Side-chain edits in a nanobody designed against SixA

Target, the bacterial phosphohistidine phosphatase SixA: MRELYLLRHAKSSWDDPALADHDRPLSGRGERAAPLMGRYMAEQGLFPDHVLVSPARRTRRTWKLLASELGQGYSEAEFHDDIYNASADRLLTLLRQVPDDVARVLLVGHNPGLEDLASSLADEDSDADAAARMREKYPTAALACFEVQEQWSALDHGTACLTRFVVPRALEMDAE

Starting binder, a 112-residue nanobody (VHH): EVQLVESGGGLVQAGGSLRLSCVASGITIKYRAIAWYRQPPGNERDWVATITGSHTDYADSVKGRFTVSRDNAKNTLYLQMNSLEPEDTATYYCWDEFREIWGQGTLVTVSS

Computed backbone of the complex, before any changes:
Amino acid sequence: MRELYLLRHAKSSWDDPALADHDRPLSGRGERAAPLMGRYMAEQGLFPDHVLVSPARRTRRTWKLLASELGQGYSEAEFHDDIYNASADRLLTLLRQVPDDVARVLLVGHNPGLEDLASSLADEDSDADAAARMREKYPTAALACFEVQEQWSALDHGTACLTRFVVPRALEMDAE
Amino acid sequence: EVQLVESGGGLVQAGGSLRLSCVASGITIKYRAIAWYRQPPGNERDWVATITGSHTDYADSVKGRFTVSRDNAKNTLYLQMNSLEPEDTATYYCWDEFREIWGQGTLVTVSS
Repeated sequence: MRELYLLRHAKSSWDDPALADHDRPLSGRGERAAPLMGRYMAEQGLFPDHVLVSPARRTRRTWKLLASELGQGYSEAEFHDDIYNASADRLLTLLRQVPDDVARVLLVGHNPGLEDLASSLADEDSDADAAARMREKYPTAALACFEVQEQWSALDHGTACLTRFVVPRALEMDAE
Repeated sequence: EVQLVESGGGLVQAGGSLRLSCVASGITIKYRAIAWYRQPPGNERDWVATITGSHTDYADSVKGRFTVSRDNAKNTLYLQMNSLEPEDTATYYCWDEFREIWGQGTLVTVSS
């Protein structure tokens, strides 16, 4: 059984308009949401052993903060240009190249490509409530978790089972 | 073991050029966010430039004069420094953002 975790970067800052998009930092809300999502993943036993991250500042920072909650010794993140503002098709091509012996992949990327990919992957056996919430809105720092039945090279439309869709706001309310 | 080793520093006259190298082992530099920092004598380390994937970013003080690049086959990061000024005198370090690992540094001295 293979698992795929699709994480949208945490909320970025608009405070410095002189920065290029690639270089925008996280907002204060984003800085809080990323470790919250990391704690959720750790508590649920969602430990990726292959991590693919967009090279943008906001995605790198999201991963760094999240990873601090997962502990040490998990596979190092790979920063791939192909993820930065990528289409769903580009993301799918990258995921199909993951070695078949990898069990748990985390990809940290951007909308709309990330949400388009997630919607396309979800099969008819997916959790109906999770799928409905995911299609309604894929906010920053949201996490979609899939079970992948086949090898990575066979990943395609309707080939993964969405089991969870988790947003930071829901976790903030539960933590209180 | 992850290790970053800088070289290429030395004495150069103002207006001159140098190319620094940072050889990495224990990581594949192609997939990393690696930065150059510099520490002027008696001062804190200042950010100079970062390369992540194909994207590069520079401190305002070096834009147009310094260029960061990468040779993936040699697992090596370069800093090409042109139009050097005495204010560029510093020990130069490469730094792996995720592991927060520093190299040993290489000294650049720019004389007037």

Residues were numbered sequentially along each chain, without an antibody numbering scheme. The site on SixA included helical residues (His22, Asp23, Arg60, Trp63, Lys64 and Asp81), a strand running from Glu78 to His80, and loop residues such as Pro55 and Glu76. All structures and binding outcomes described here were computed, and none was measured.

In the starting model, the binder's CDR1 lay against the target strand. Tyr31 packed against Glu78 and His80 and shared a backbone hydrogen bond with Phe79, Ala33 touched Phe79, and Arg32 formed a salt bridge with Glu76. In CDR2, Thr52 rested on the target's Pro55 and Phe79, Ser54 hydrogen-bonded to Asp81, His55 hydrogen-bonded to His22 and Asp23, and Asp57 lay near Asp23. In CDR3, Glu97, Arg99 and Glu100 formed salt bridges with the target's Arg60, Glu76 and Lys64, respectively, while Phe98 lay against Trp63 and Ala67.

Each candidate was made from, and compared with, the best design up to that point, termed the template. All edits were in the binder.

(1) The CDR3 edit E97L was predicted to destabilize the complex. Glu97 had formed a salt bridge with the target's Arg60, which the uncharged leucine could not replace. The candidate could not be placed reliably on SixA, so lost charge pairing was only an inferred cause. The starting design remained the template.

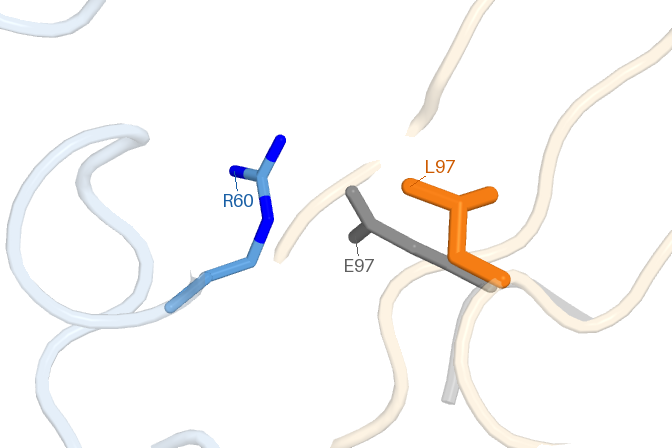
E97L laid onto the earlier design's pose near Arg60, with the old side chain in gray, the new one in orange and the target in blue. Here and below, any dashes link polar atoms that lie close in one sampled model; some don't hold up in repeat predictions, and the text doesn't count them.

(2) A33F, in CDR1, was predicted to be deleterious. The methyl group of Ala33 had rested against the target's Phe79. No dependable binding geometry emerged with phenylalanine, possibly because the ring needed more room than the position offered. Alanine was retained.

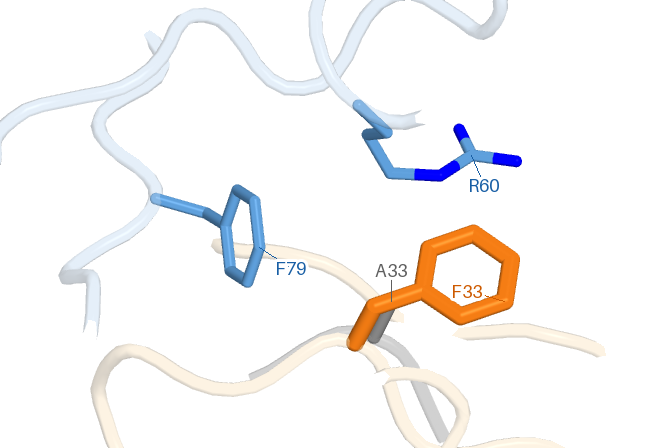
A33F with the target's Arg60 and Phe79.

(3) Combining K30F in CDR1 with E97W in CDR3 was predicted to destabilize the complex. Lys30 had made no consistent contact with SixA, whereas Glu97 had paired with Arg60. The candidate's placement was uncertain and the edits could not be separated, although the outcome resembled that of removing the same carboxylate in candidate 1. Neither edit was kept.

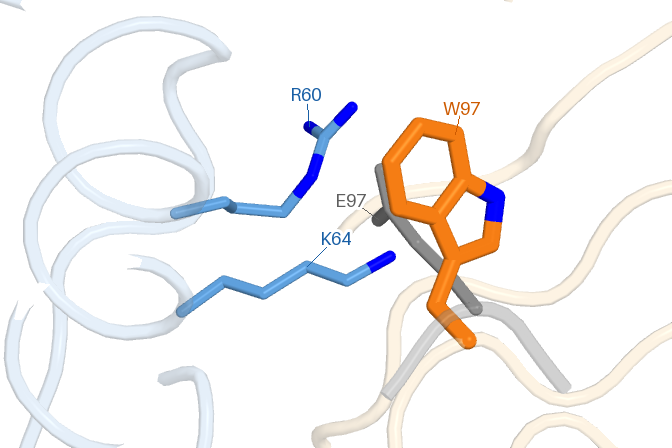
E97W laid onto the earlier design's pose, with the target's Arg60 and Lys64.

(4) T52V, in CDR2, was predicted to stabilize the complex greatly. Valine preserved the packing of Thr52 against the target's Pro55 and Phe79 and also contacted Arg60, while the binder's Phe98 gained contact with Lys64. The edit exchanged a hydroxyl for a methyl group with little change in shape, which probably suited the nonpolar rings of proline and phenylalanine. This candidate became the template.

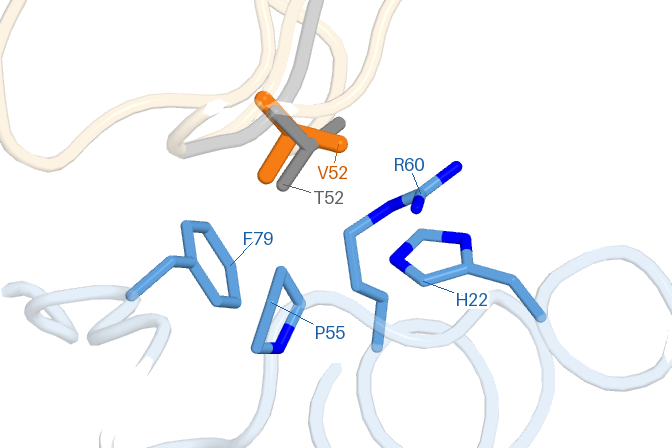
T52V among the target's His22, Pro55, Arg60 and Phe79.

(5) For A33N, the prediction was strongly deleterious. Asparagine put a larger, polar group where the binder's alanine had touched the target's Phe79, and the model gave no trustworthy arrangement of the complex. Together with A33F, this suggested a tight space, in which an amide might also lack hydrogen-bond partners. The template was unchanged.

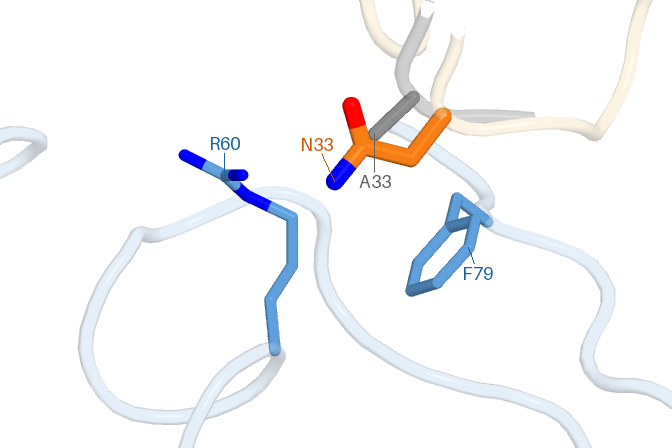
A33N with the target's Arg60 and Phe79.

(6) G53L in CDR2 and E100M in CDR3 were together predicted to destabilize the complex severely. Gly53 had only grazed the target's Asp81, and Glu100 had formed a salt bridge with Lys64. The candidate's position on SixA was unresolved. Leucine might have crowded the interface or strained a loop that relied on glycine's flexibility, and methionine removed a charge, but neither effect was isolated. Both edits were dropped.

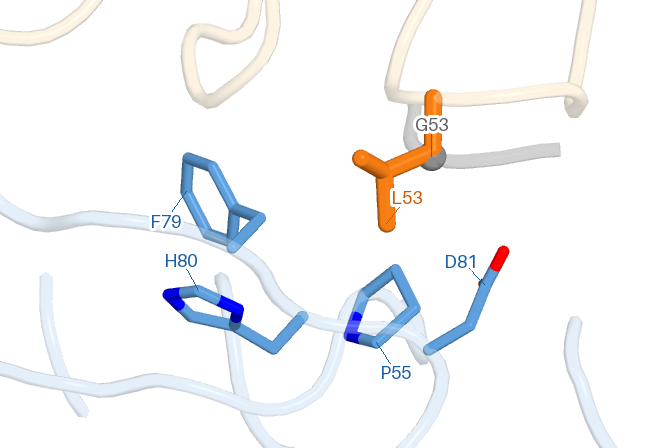
G53L with the target's Pro55, Phe79, His80 and Asp81.

(7) The CDR2 edit D57T was predicted to be beneficial. Asp57 had held a negative charge close to the target's Asp23, whereas the neutral threonine touched that residue only lightly. Relief of repulsion was the likeliest explanation. Elsewhere, the binder's Ala33 gained contact with Arg60, and its Arg99 lost packing against Glu76. The edit was carried forward in the new template.

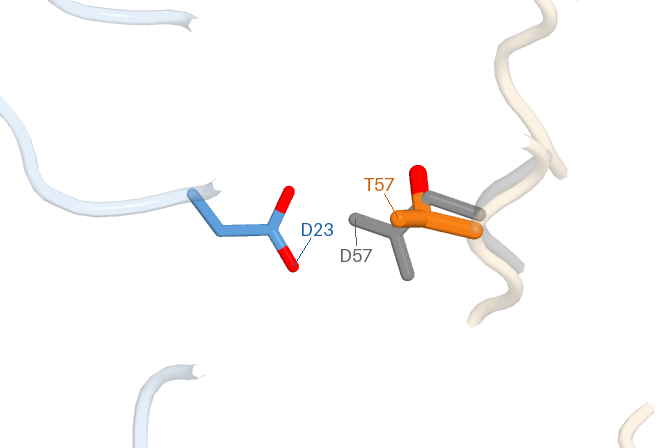
D57T beside the target's Asp23.

(8) With H55E, also in CDR2, a large destabilization was predicted. In the template, His55 had both packed against and hydrogen-bonded to the target's His22. Glutamate kept only the packing. It also gave up a ring and brought a negative charge toward a region containing the target's Asp23 and Asp81, either of which could have added to the penalty. Histidine stayed in the template.

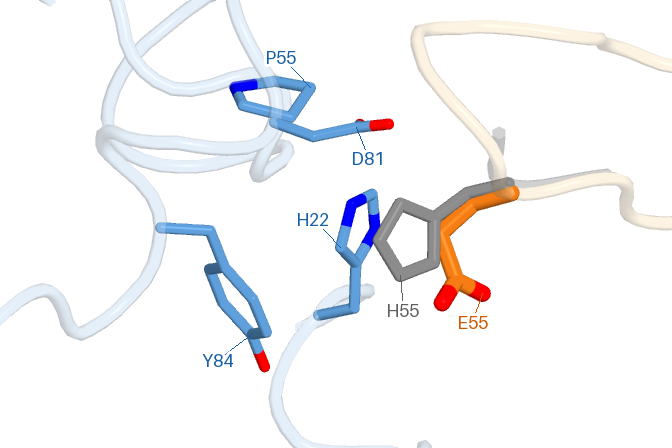
H55E with the target's His22, Pro55, Asp81 and Tyr84.

(9) V52Y was predicted to be highly deleterious. Val52 had fitted against the target's Pro55, Arg60 and Phe79, but the tyrosine candidate could not be positioned with confidence. A space that suited a compact, branched side chain was probably too small for a phenol ring. Valine was kept.

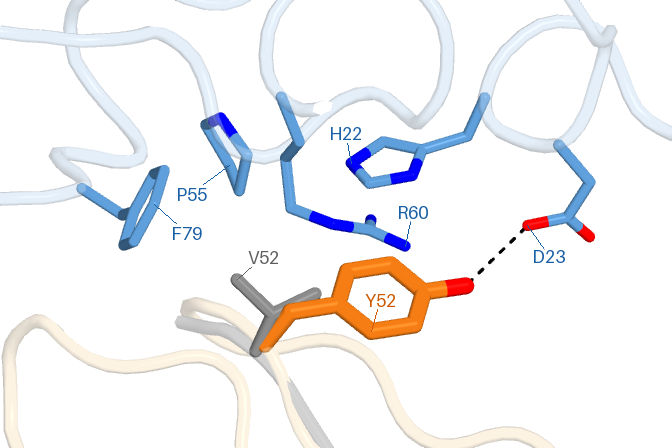
V52Y among the target's His22, Asp23, Pro55, Arg60 and Phe79.

(10) R32K in CDR1, paired with H55F in CDR2, was predicted to stabilize the complex. Lys32 maintained the salt bridge to the target's Glu76 and added a hydrogen bond to the backbone of Ala77. Phe55 gave up the hydrogen bond to His22 but packed against His22, Pro55 and Tyr84, a group of rings plausibly suited to a nonpolar aromatic partner. Packing was lost between the binder's Ala33 and Arg60, and between its Glu100 and Lys64. The gain could not be assigned to either edit alone, and both entered the template.

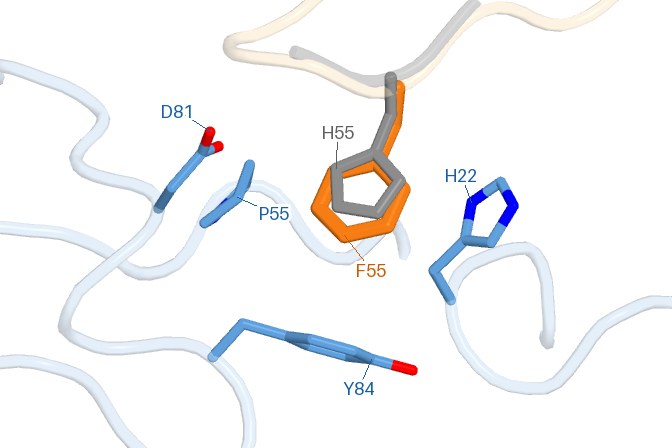
H55F with the target's His22, Pro55, Asp81 and Tyr84.

(11) K30R, in CDR1, was predicted to be neutral. Lys30 had only brushed the target's Phe79 in this template, and arginine made no lasting contact. Exchanging one long, positive side chain for another at the edge of the interface apparently mattered little. The template kept lysine.

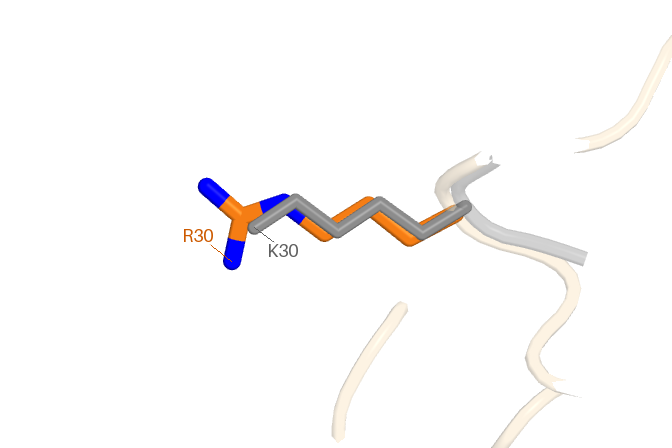
K30R, with no target residue close enough to be drawn.

(12) Shortening the acidic side chain at position 97 with E97D was predicted to be deleterious. Glu97 had formed a salt bridge with the target's Arg60 and, through its backbone, a hydrogen bond with Lys64. Aspartate lost both and formed a salt bridge with Lys64 instead. Negative charge alone thus seemed insufficient, and the extra methylene of glutamate was probably needed to reach Arg60. The edit was discarded.

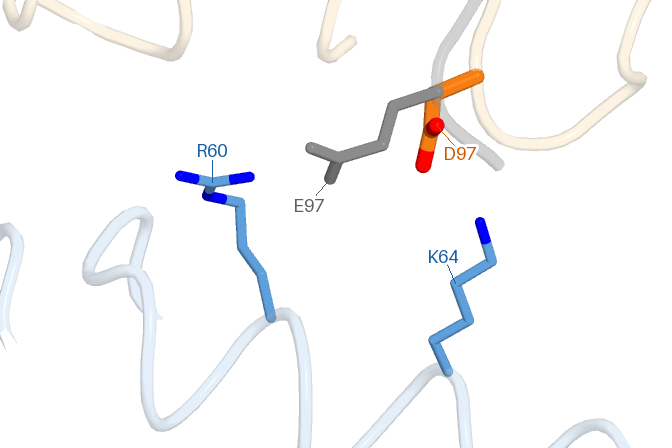
E97D with the target's Arg60 and Lys64.

(13) The CDR2 edit S54K left the predicted stability essentially unchanged. Ser54 had hydrogen-bonded to the target's Asp81 through both its backbone and its hydroxyl. Lysine kept the backbone bond and packed against Asp81, perhaps offsetting the loss of the hydroxyl, but formed no salt bridge despite its opposite charge. Serine remained in the template.

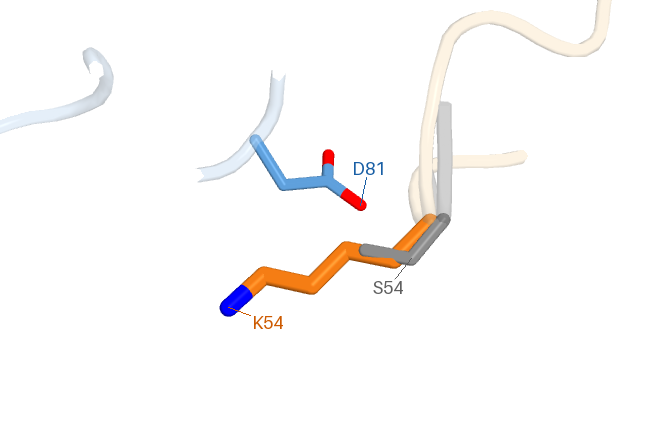
S54K beside the target's Asp81.

(14) R99H, in CDR3, was predicted to destabilize the complex. Arg99 had packed against the target's Glu76 and formed a salt bridge with it, whereas the shorter, largely uncharged histidine offered only a hydrogen bond. The binder's Ala33 and Glu100 regained packing against Arg60 and Lys64, respectively, but this apparently did not make up for the lost ion pair. Arginine was retained.

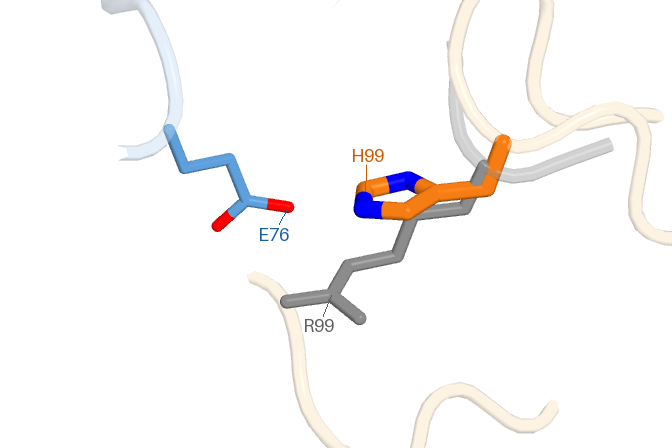
R99H beside the target's Glu76.

(15) At the neighbouring CDR3 position, F98M was predicted to be beneficial. Phe98 had lain against the target's Trp63 and Lys64. Methionine kept the Lys64 contact and exchanged Trp63 for Phe79, which the binder's Ala33 and Val52 also touched. Its flexible, nonpolar chain may have fitted this surface better than a rigid ring. The candidate replaced the template.

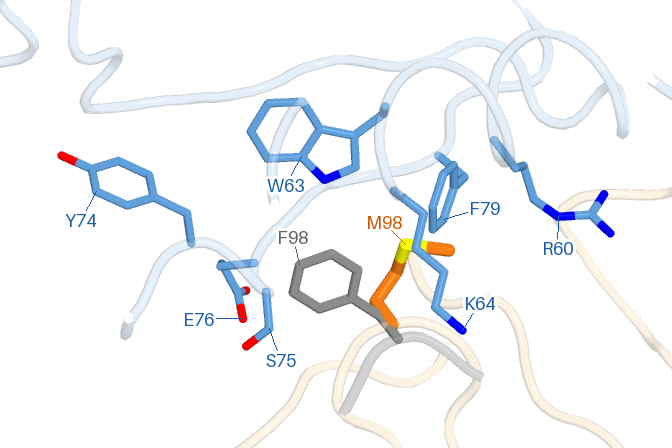
F98M with the target's Arg60, Trp63, Lys64, Tyr74, Ser75, Glu76 and Phe79.

(16) A deleterious effect was predicted for S54Y. Tyrosine preserved the backbone hydrogen bond to the target's Asp81 but replaced serine's side-chain bond with packing. Lysine had made the same exchange with a neutral prediction, so the contacts did not explain the difference. The bulk of the ring or the absence of a positive charge might have contributed. The edit was not adopted.

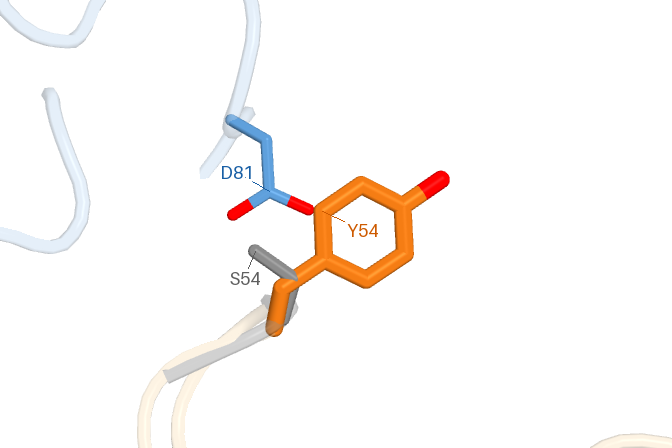
S54Y beside the target's Asp81.

(17) E100D was predicted to be neutral. Glu100 had packed against the target's Lys64 and formed a salt bridge with it, while the shorter aspartate made no persistent contact with SixA. This suggested that the ion pair contributed little, in contrast to that between Glu97 and Arg60. The template kept glutamate.

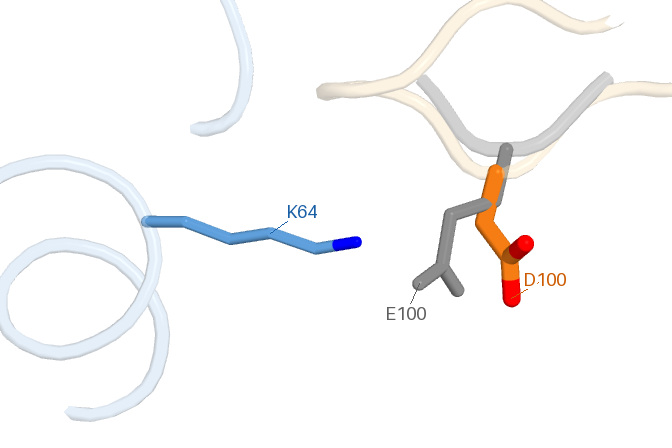
E100D with the target's Lys64.

(18) F55S was predicted to destabilize the complex. The binder's Phe55 had packed against the target's His22, Pro55 and Tyr84, and the small, polar serine reached only His22. This supported a role for ring packing at the position, although it did not establish how much H55F had contributed to candidate 10. Phenylalanine was retained.

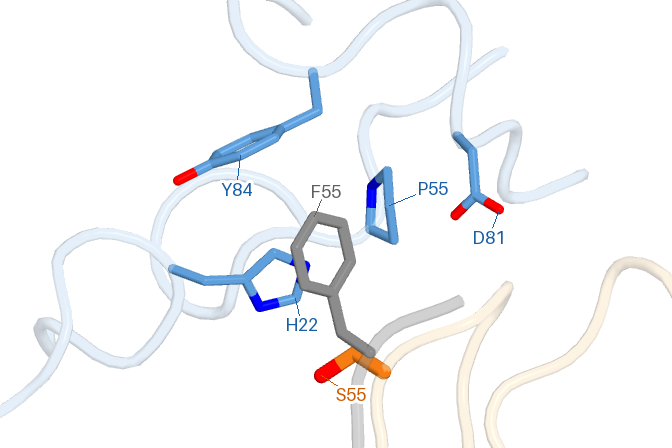
F55S with the target's His22, Pro55, Asp81 and Tyr84.

Candidate 15 was the best design overall. It carried R32K, T52V, H55F, D57T and F98M, had a confidently modelled interface, and was predicted to form a far more stable complex than the starting design.

Final sequence: EVQLVESGGGLVQAGGSLRLSCVASGITIKYKAIAWYRQPPGNERDWVATIVGSFTTYADSVKGRFTVSRDNAKNTLYLQMNSLEPEDTATYYCWDEMREIWGQGTLVTVSS

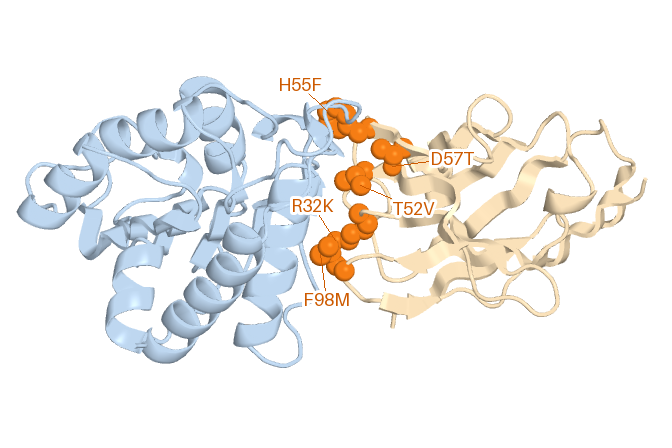
The whole final complex, with SixA in pale blue, the binder in pale orange and the side chains that differ from the start as orange spheres.

Taken together, the predictions favored closely fitted nonpolar side chains around the target's Phe79 and Pro55. These were a small alanine at binder position 33, a compact valine at 52, a flexible methionine at 98, and a phenylalanine at 55 that also reached His22 and Tyr84. Tyr31 paired with the target strand in both the starting and final models but was never varied.

Around this core, the predictions favored a glutamate at binder position 97 long enough to reach Arg60, an arginine at 99 opposite Glu76, and a neutral threonine at 57 beside Asp23. Lys32 also paired with Glu76, although its effect was not tested separately. Serine or lysine suited position 54 beside Asp81, and positions 30 and 100 tolerated conservative edits. The features to avoid, according to the predictions, were larger side chains at 33, tyrosine at 52 or 54, serine at 55, acidic residues at 55 or 57, and any edit that gave up the salt bridges made by Glu97 and Arg99.